# Side-chain replacements in a nanobody against a SWIM-type domain protein

The target is a SWIM-type domain-containing protein from the fungal family Cunninghamellaceae.

Target sequence: MNEQQSESLLNEVLGTIQHSKEMTYDQVRVLHCLLGNTVVEALHLIDTDSVARLECGDQAKRHLYRIQDTVEAPKEKKETQLCFLLPRHCTCGVFLSSVICEQKALVCRHVLAALLFEALQRQQGIITLDEETFAEILYTWNPPTTHRT

The site is largely helical, comprising target residues Y25, V28, R29, H32, V40, L43, H44, I46, D47, T48 and L120. Loops contribute E22, M23, T24, D49, R122 and Q124. The binder is a 125-residue nanobody that reaches this surface with its three variable loops, CDR1, CDR2 and CDR3.

Starting binder: QVQLQESGGGLVQAGGSLRLSCAASGRSIDDYAMGWFRQAPGKEREFVATIYGFLDYTYYTDSVKGRFTISRDNAKNTVYLQMNSLKPDDTAVYYCAALSRVGRIIRRPESYDYWGQGTQVTVSS

Co-folded model of the target and the binder:
Amino acid sequence: MNEQQSESLLNEVLGTIQHSKEMTYDQVRVLHCLLGNTVVEALHLIDTDSVARLECGDQAKRHLYRIQDTVEAPKEKKETQLCFLLPRHCTCGVFLSSVICEQKALVCRHVLAALLFEALQRQQGIITLDEETFAEILYTWNPPTTHRT
Amino acid sequence: QVQLQESGGGLVQAGGSLRLSCAASGRSIDDYAMGWFRQAPGKEREFVATIYGFLDYTYYTDSVKGRFTISRDNAKNTVYLQMNSLKPDDTAVYYCAALSRVGRIIRRPESYDYWGQGTQVTVSS
Repeated sequence: MNEQQSESLLNEVLGTIQHSKEMTYDQVRVLHCLLGNTVVEALHLIDTDSVARLECGDQAKRHLYRIQDTVEAPKEKKETQLCFLLPRHCTCGVFLSSVICEQKALVCRHVLAALLFEALQRQQGIITLDEETFAEILYTWNPPTTHRT
Repeated sequence: QVQLQESGGGLVQAGGSLRLSCAASGRSIDDYAMGWFRQAPGKEREFVATIYGFLDYTYYTDSVKGRFTISRDNAKNTVYLQMNSLKPDDTAVYYCAALSRVGRIIRRPESYDYWGQGTQVTVSS
């Protein structure tokens, strides 16, 4: 299966999940064949309630996704990544290296978790922000390699 | 649709070990996320561990990490909870549960569709 066919299949499965608002184990098996362990990692982020949709503006038209990554972080600390879905983008190193540079992956676990969050139409985890706070997050979202507080 | 039966509970001294079993019938555990929950007297049912029936991915509550191990044997359609270094605080009724839909929060008992009847674990000092 070539890269274009793989992306088309991913989008088709996401569309069926969005239509039904549910994800079946057969759909997970298809995604796992397509994306491998990335699916397991994204499910973990969904299962642990680690995805938030940050919204602002008139009728919540502007949004991004905050992912508190629990897969590789120490138990007491979590790394935060920011994602967009149009176009698909993530602040994580895997997105840059494996998705963009090497083109070995269609998505990172964070983008996939955001895609699943949206397809499942989850209402829990939606956070409404004022425009100044949202703009500040966008302005500063390109985090340094050092820690944040 | 799936029936779950726990076994292996009992009385054990602190520091001891027990292995709980959850035998499933009616449907394959491959079609579920399988979880263990526990309920101590006067407390709400709390999450212990989960494994997907068709993946080897596991997740544990913090208080049992390093001491408890969830596993499965698909040929026997059975999920296990190996409990080592038991503490009096681990005393509870342990429940096996099955979650038939993906994308629900696995730590919440409300997410699970099928439950066993429970097995008592008592850890004495």

Residues are numbered sequentially along each chain, with no antibody numbering scheme. All structures and binding effects here are computed rather than measured, so they may be mistaken. Each trial makes one replacement in the best design so far.

## Trial 1: L55I

The predicted effect of L55I is unfavorable for binding. The binder's L55, in CDR2, rests against target H32 and V40, while the variant cannot be placed reliably. Isoleucine branches closer to the backbone, which may fit poorly among the present neighbors. The starting design is kept.

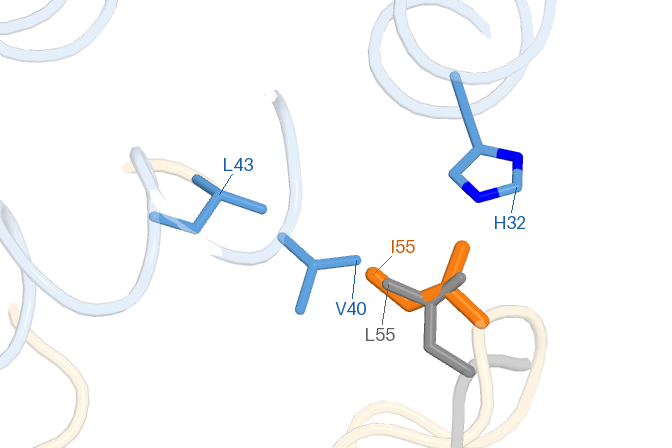
L55I near target H32, V40 and L43, with the old side chain in gray, the new one in orange and target residues in blue. Only one of the repeated predictions is pictured each time, with dashes for its possible hydrogen bonds; a bond that most other predictions lack is treated as absent in the text.

## Trial 2: I105R

Judged against the starting design, the I105R variant's modelled hold on the target is looser. In CDR3, I105 lies against target D49. Arginine could in principle pair with that acid, but no dependable pose emerges. A nearby opposite charge is apparently not enough, and isoleucine stays.

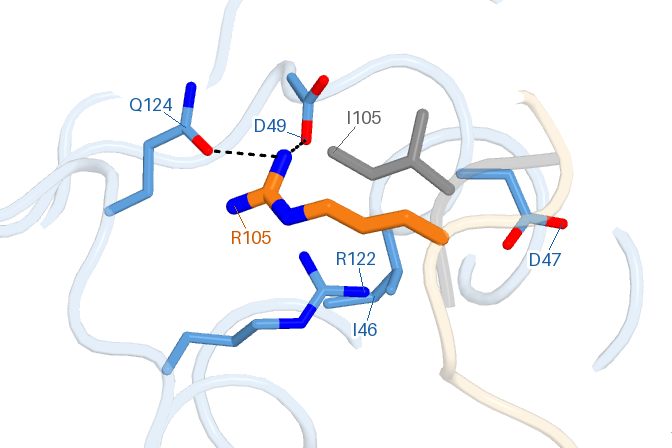
I105R beside target I46, D47, D49, R122 and Q124.

## Trial 3: R101T

With R101T, the binder is predicted to bind more weakly than the starting design. R101 in CDR3 lies along target E22 and forms a salt bridge with it. The variant's placement is uncertain, but short, neutral threonine cannot supply that charge pairing, a likely reason for the decline. Arginine stays.

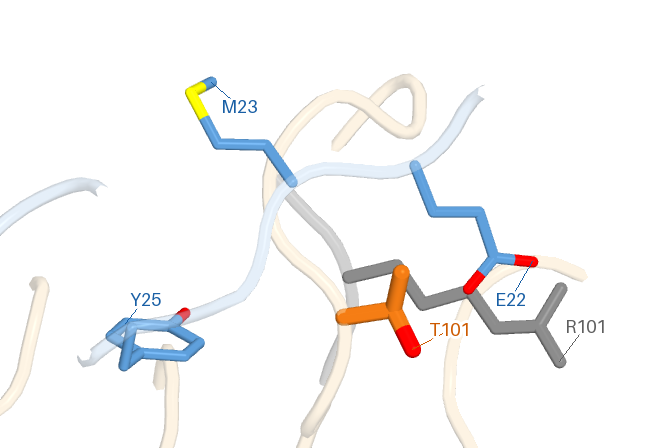
R101T with target E22, M23 and Y25.

## Trial 4: V102L

V102L has a strongly unfavorable computed effect on binding. V102 in CDR3 nestles among target M23, Y25, V28 and L43, and its backbone hydrogen-bonds to that of M23. The leucine variant finds no trustworthy pose, suggesting that this hydrophobic niche is particular about size and shape. Valine is retained.

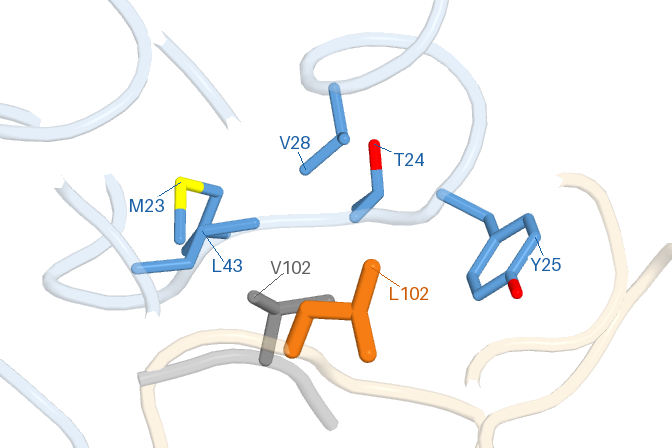
V102L among target M23, T24, Y25, V28 and L43.

## Trial 5: D30K

The D30K variant's predicted hold is far looser than the starting design's. D30 in CDR1 hydrogen-bonds through its backbone to target R29, and the variant's contacts are unresolved. Lysine has the same backbone, so the trouble may be its positive charge near the target's arginine. Aspartate stays.

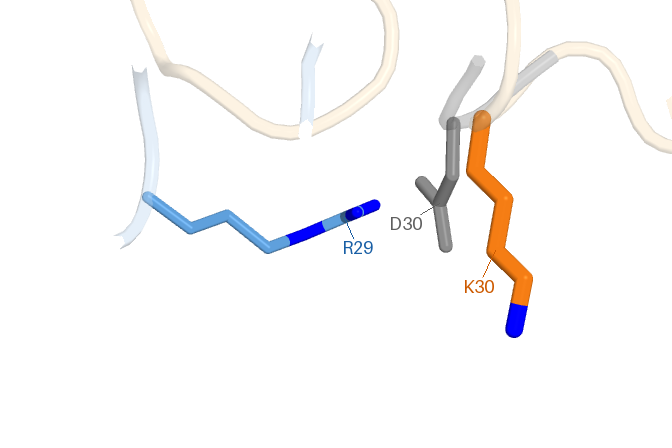
D30K next to target R29.

## Trial 6: R107H

R107H is expected to bind more weakly than the starting design. R107 in CDR3 leans on target T48, whereas the histidine variant has no well-defined position on the target. A short ring may not reproduce the reach of arginine's flexible chain. The replacement is dropped.

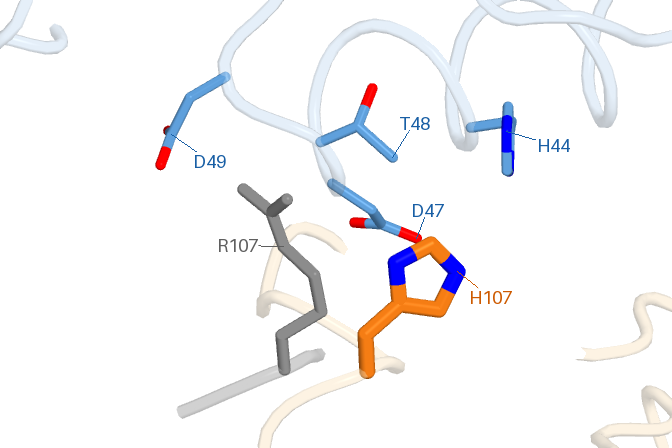
R107H near target H44, D47, T48 and D49.

## Trial 7: Y57W

The modelled effect of Y57W is highly unfavorable for binding. Y57 in CDR2 covers target V40 and H44 and hydrogen-bonds to the histidine. Tryptophan is bulkier and lacks the hydroxyl, and either difference could explain why no convincing pose appears. Tyrosine is kept.

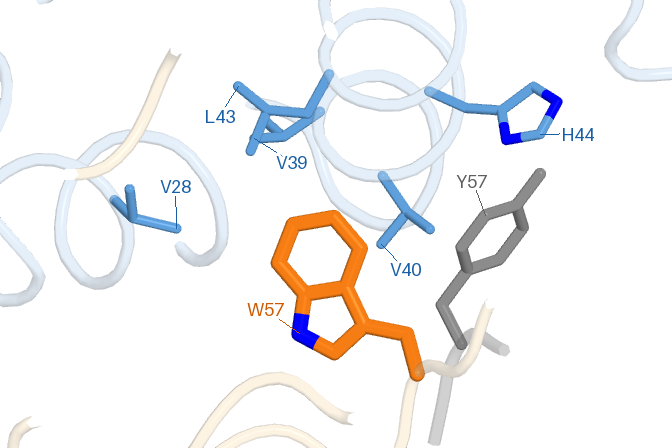
Y57W with target V28, V39, V40, L43 and H44.

## Trial 8: R108G

Against the starting design, R108G gives a much looser computed grip. R108 in CDR3 hydrogen-bonds to target Q124, while the variant cannot be positioned with confidence. Glycine removes the side chain and frees the backbone, so the loop may lose both a polar contact and some of its shape. Arginine stays.

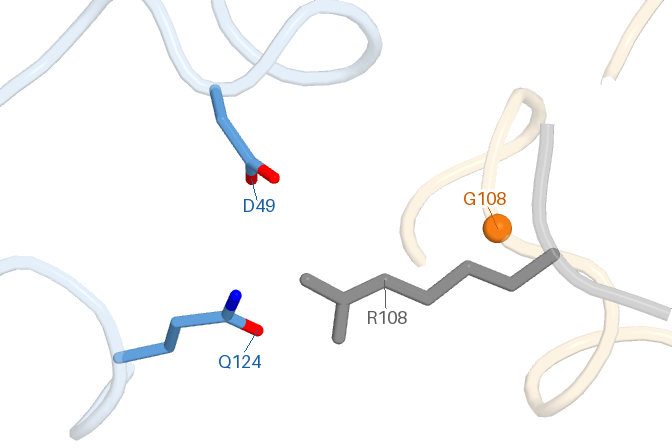
R108G near target D49 and Q124.

## Trial 9: F54S

With F54S, the binder is predicted to bind more strongly than the starting design. F54 in CDR2 presses its ring against target Y25, V28 and R29. Serine gives up that packing and hydrogen-bonds to R29, while the neighboring binder residue L55 gains contact with target V28.

The ring may have been crowding this helix, with the smaller residue letting the loop settle closer. F54S is carried forward as the best design so far.

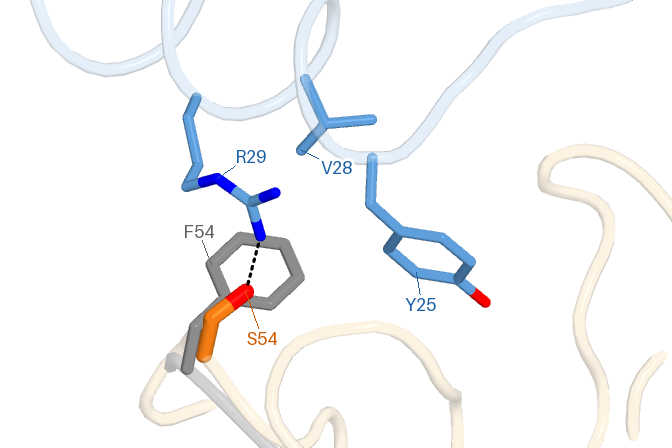
F54S beside target Y25, V28 and R29.

## Trial 10: Y52S

Y52S, added to the F54S design, is predicted to be very unfavorable for binding. Y52 in CDR2 sits against target Y25 and L43 and hydrogen-bonds to D47. The variant has no reliable pose of its own. Serine keeps a hydroxyl but is probably too short to span both the hydrophobic patch and the acid. Tyrosine stays.

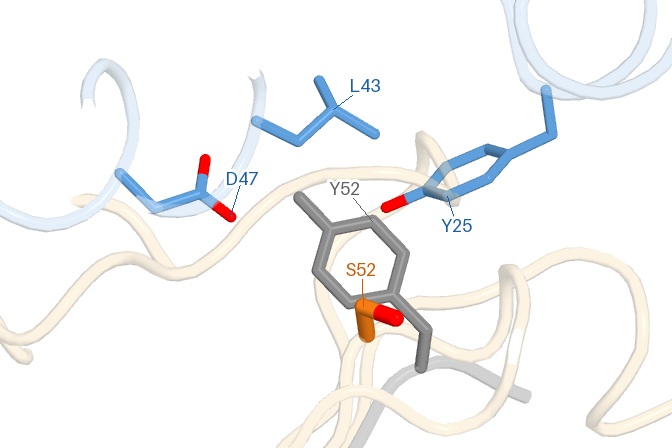
Y52S, with the variant laid onto the earlier design's pose, near target Y25, L43 and D47.

## Trial 11: L99D

Judged against the best design so far, the L99D variant's modelled hold is far looser. L99 in CDR3 makes a backbone hydrogen bond to target Y25, and the variant's placement is unclear. That contact does not explain a side-chain preference, though a charge here might disturb the base of the loop. Leucine is retained.

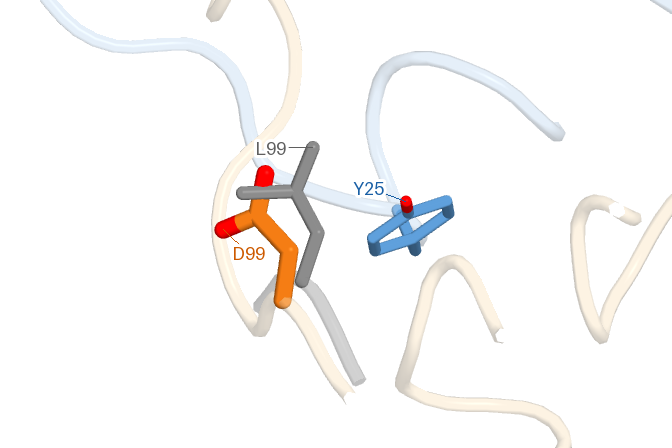
L99D next to target Y25.

## Trial 12: Y59W

Y59W is computed to bind much more weakly than the best design so far. Y59 in CDR2 touches target H44 and T48, but tryptophan keeps only H44. Elsewhere, the binder's V102 gains target T24, while Y52 loses its hydrogen bond to target D47, Y57 its packing on H44, and I105 its contact with D49. The larger ring seems to shift the binder enough to disturb both CDR2 and CDR3. Tyrosine stays.

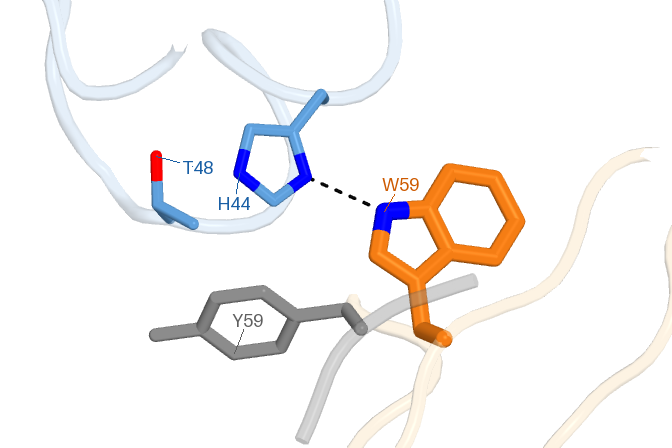
Y59W with target H44 and T48.

## Trial 13: L55F

The expected effect of L55F on binding is strongly unfavorable. In the F54S design, L55 rests on target V28 and H32. The phenylalanine variant yields no credible pose, perhaps because a rigid ring is too large for this spot against the helix. F54S alone remains the best design so far.

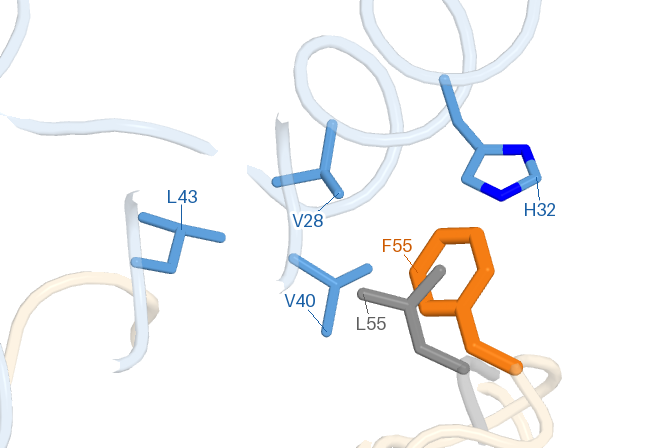
L55F among target V28, H32, V40 and L43.

## Trial 14: V102T

The V102T variant's predicted hold is far looser than that of the best design so far. V102 now contacts target M23, Y25 and V28 and keeps its backbone bond to M23, but the variant's contacts cannot be determined. Threonine resembles valine in shape, with a hydroxyl in place of a methyl. Together with V102L, this suggests a need for a side chain that is both compact and nonpolar. Valine stays.

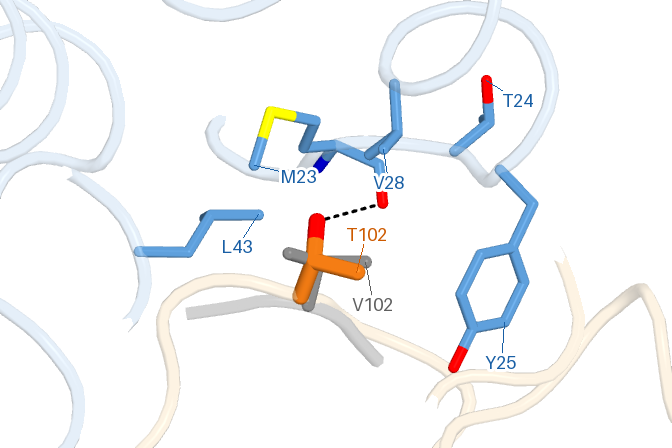
V102T among target M23, T24, Y25, V28 and L43.

## Trial 15: Y32E

With Y32E, the binder is expected to bind far more weakly than the best design so far. Y32 in CDR1 only grazes target Y25, and the variant has no settled pose. So slight a contact does not account for the loss; the ring may instead support the binder's own loops. Tyrosine is kept.

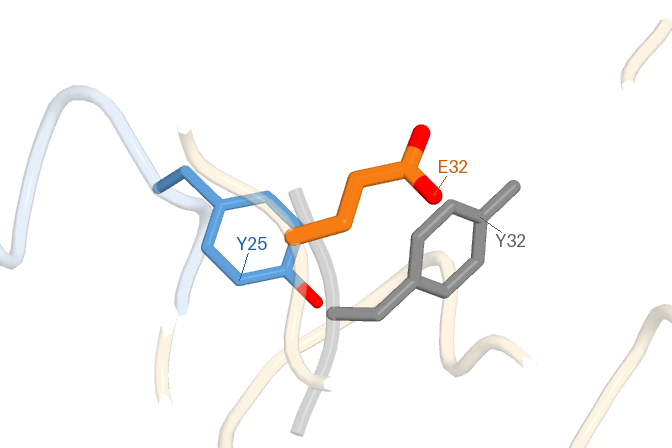
Y32E near target Y25.

## Trial 16: L55I

L55I, this time made in the F54S design, has a favorable predicted effect on binding. Leucine touches target V28 and H32, and isoleucine keeps both while adding R29. The binder's V102 also gains target T24, although the hydrogen bonds from S54 to target R29 and from Y57 to target H44 disappear.

The same replacement was unfavorable beside F54, so removing that ring plausibly makes room for isoleucine's branch near the backbone. L55I is carried forward.

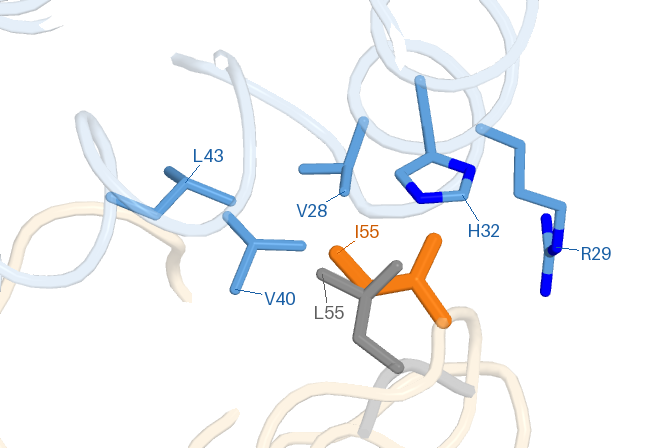
L55I among target V28, R29, H32, V40 and L43.

## The resulting design

The best design overall carries F54S and L55I. It is predicted to bind far better than the start, with moderate confidence in the modelled interface.

Final binder: QVQLQESGGGLVQAGGSLRLSCAASGRSIDDYAMGWFRQAPGKEREFVATIYGSIDYTYYTDSVKGRFTISRDNAKNTVYLQMNSLKPDDTAVYYCAALSRVGRIIRRPESYDYWGQGTQVTVSS

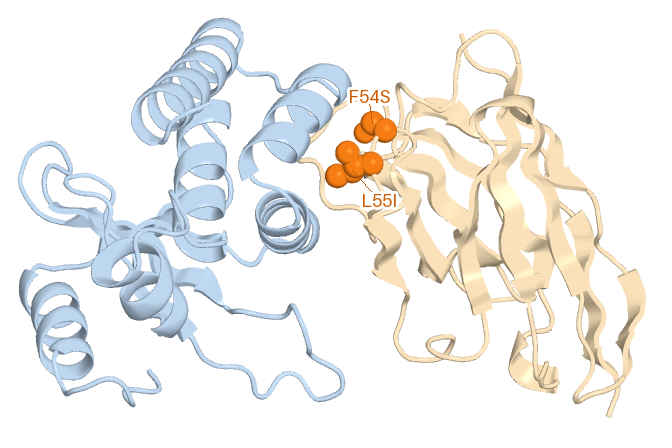
The whole final complex, with the target in pale blue, the binder in pale orange and the side chains that differ from the start as orange spheres.

## What this target wants from a binder

Against the target helix bearing V28, R29 and H32, the predictions favor a small residue at binder position 54 and a branched aliphatic one at 55. Isoleucine helps there only once serine is beside it. Serine's size probably matters more than its hydrogen bond, which the final design lacks.

The models also favor keeping the CDR2 tyrosines. Y52 spans target Y25, V28 and L43, Y57 covers V40 and H44, and both hydrogen-bond to D47 in the final design. Y59 lies on target H44 and T48.

In CDR3, compact, nonpolar V102 suits the niche formed by target M23, T24, Y25 and V28, and isoleucine is preferred to arginine at 105. Arginines suit the polar edges: in the final model R101 pairs with target E22, R108 pairs with D49, and R107 hydrogen-bonds to the backbone of T48. Backbone hydrogen bonds from binder D30, A33, L99, G103 and I106 add further anchors.

The predictions argue against larger rings at binder positions 55, 57 and 59, a longer or polar side chain at 102, and shortening Y52 or these arginines. They also disfavor a positive charge at 30 and acids at 32 or 99.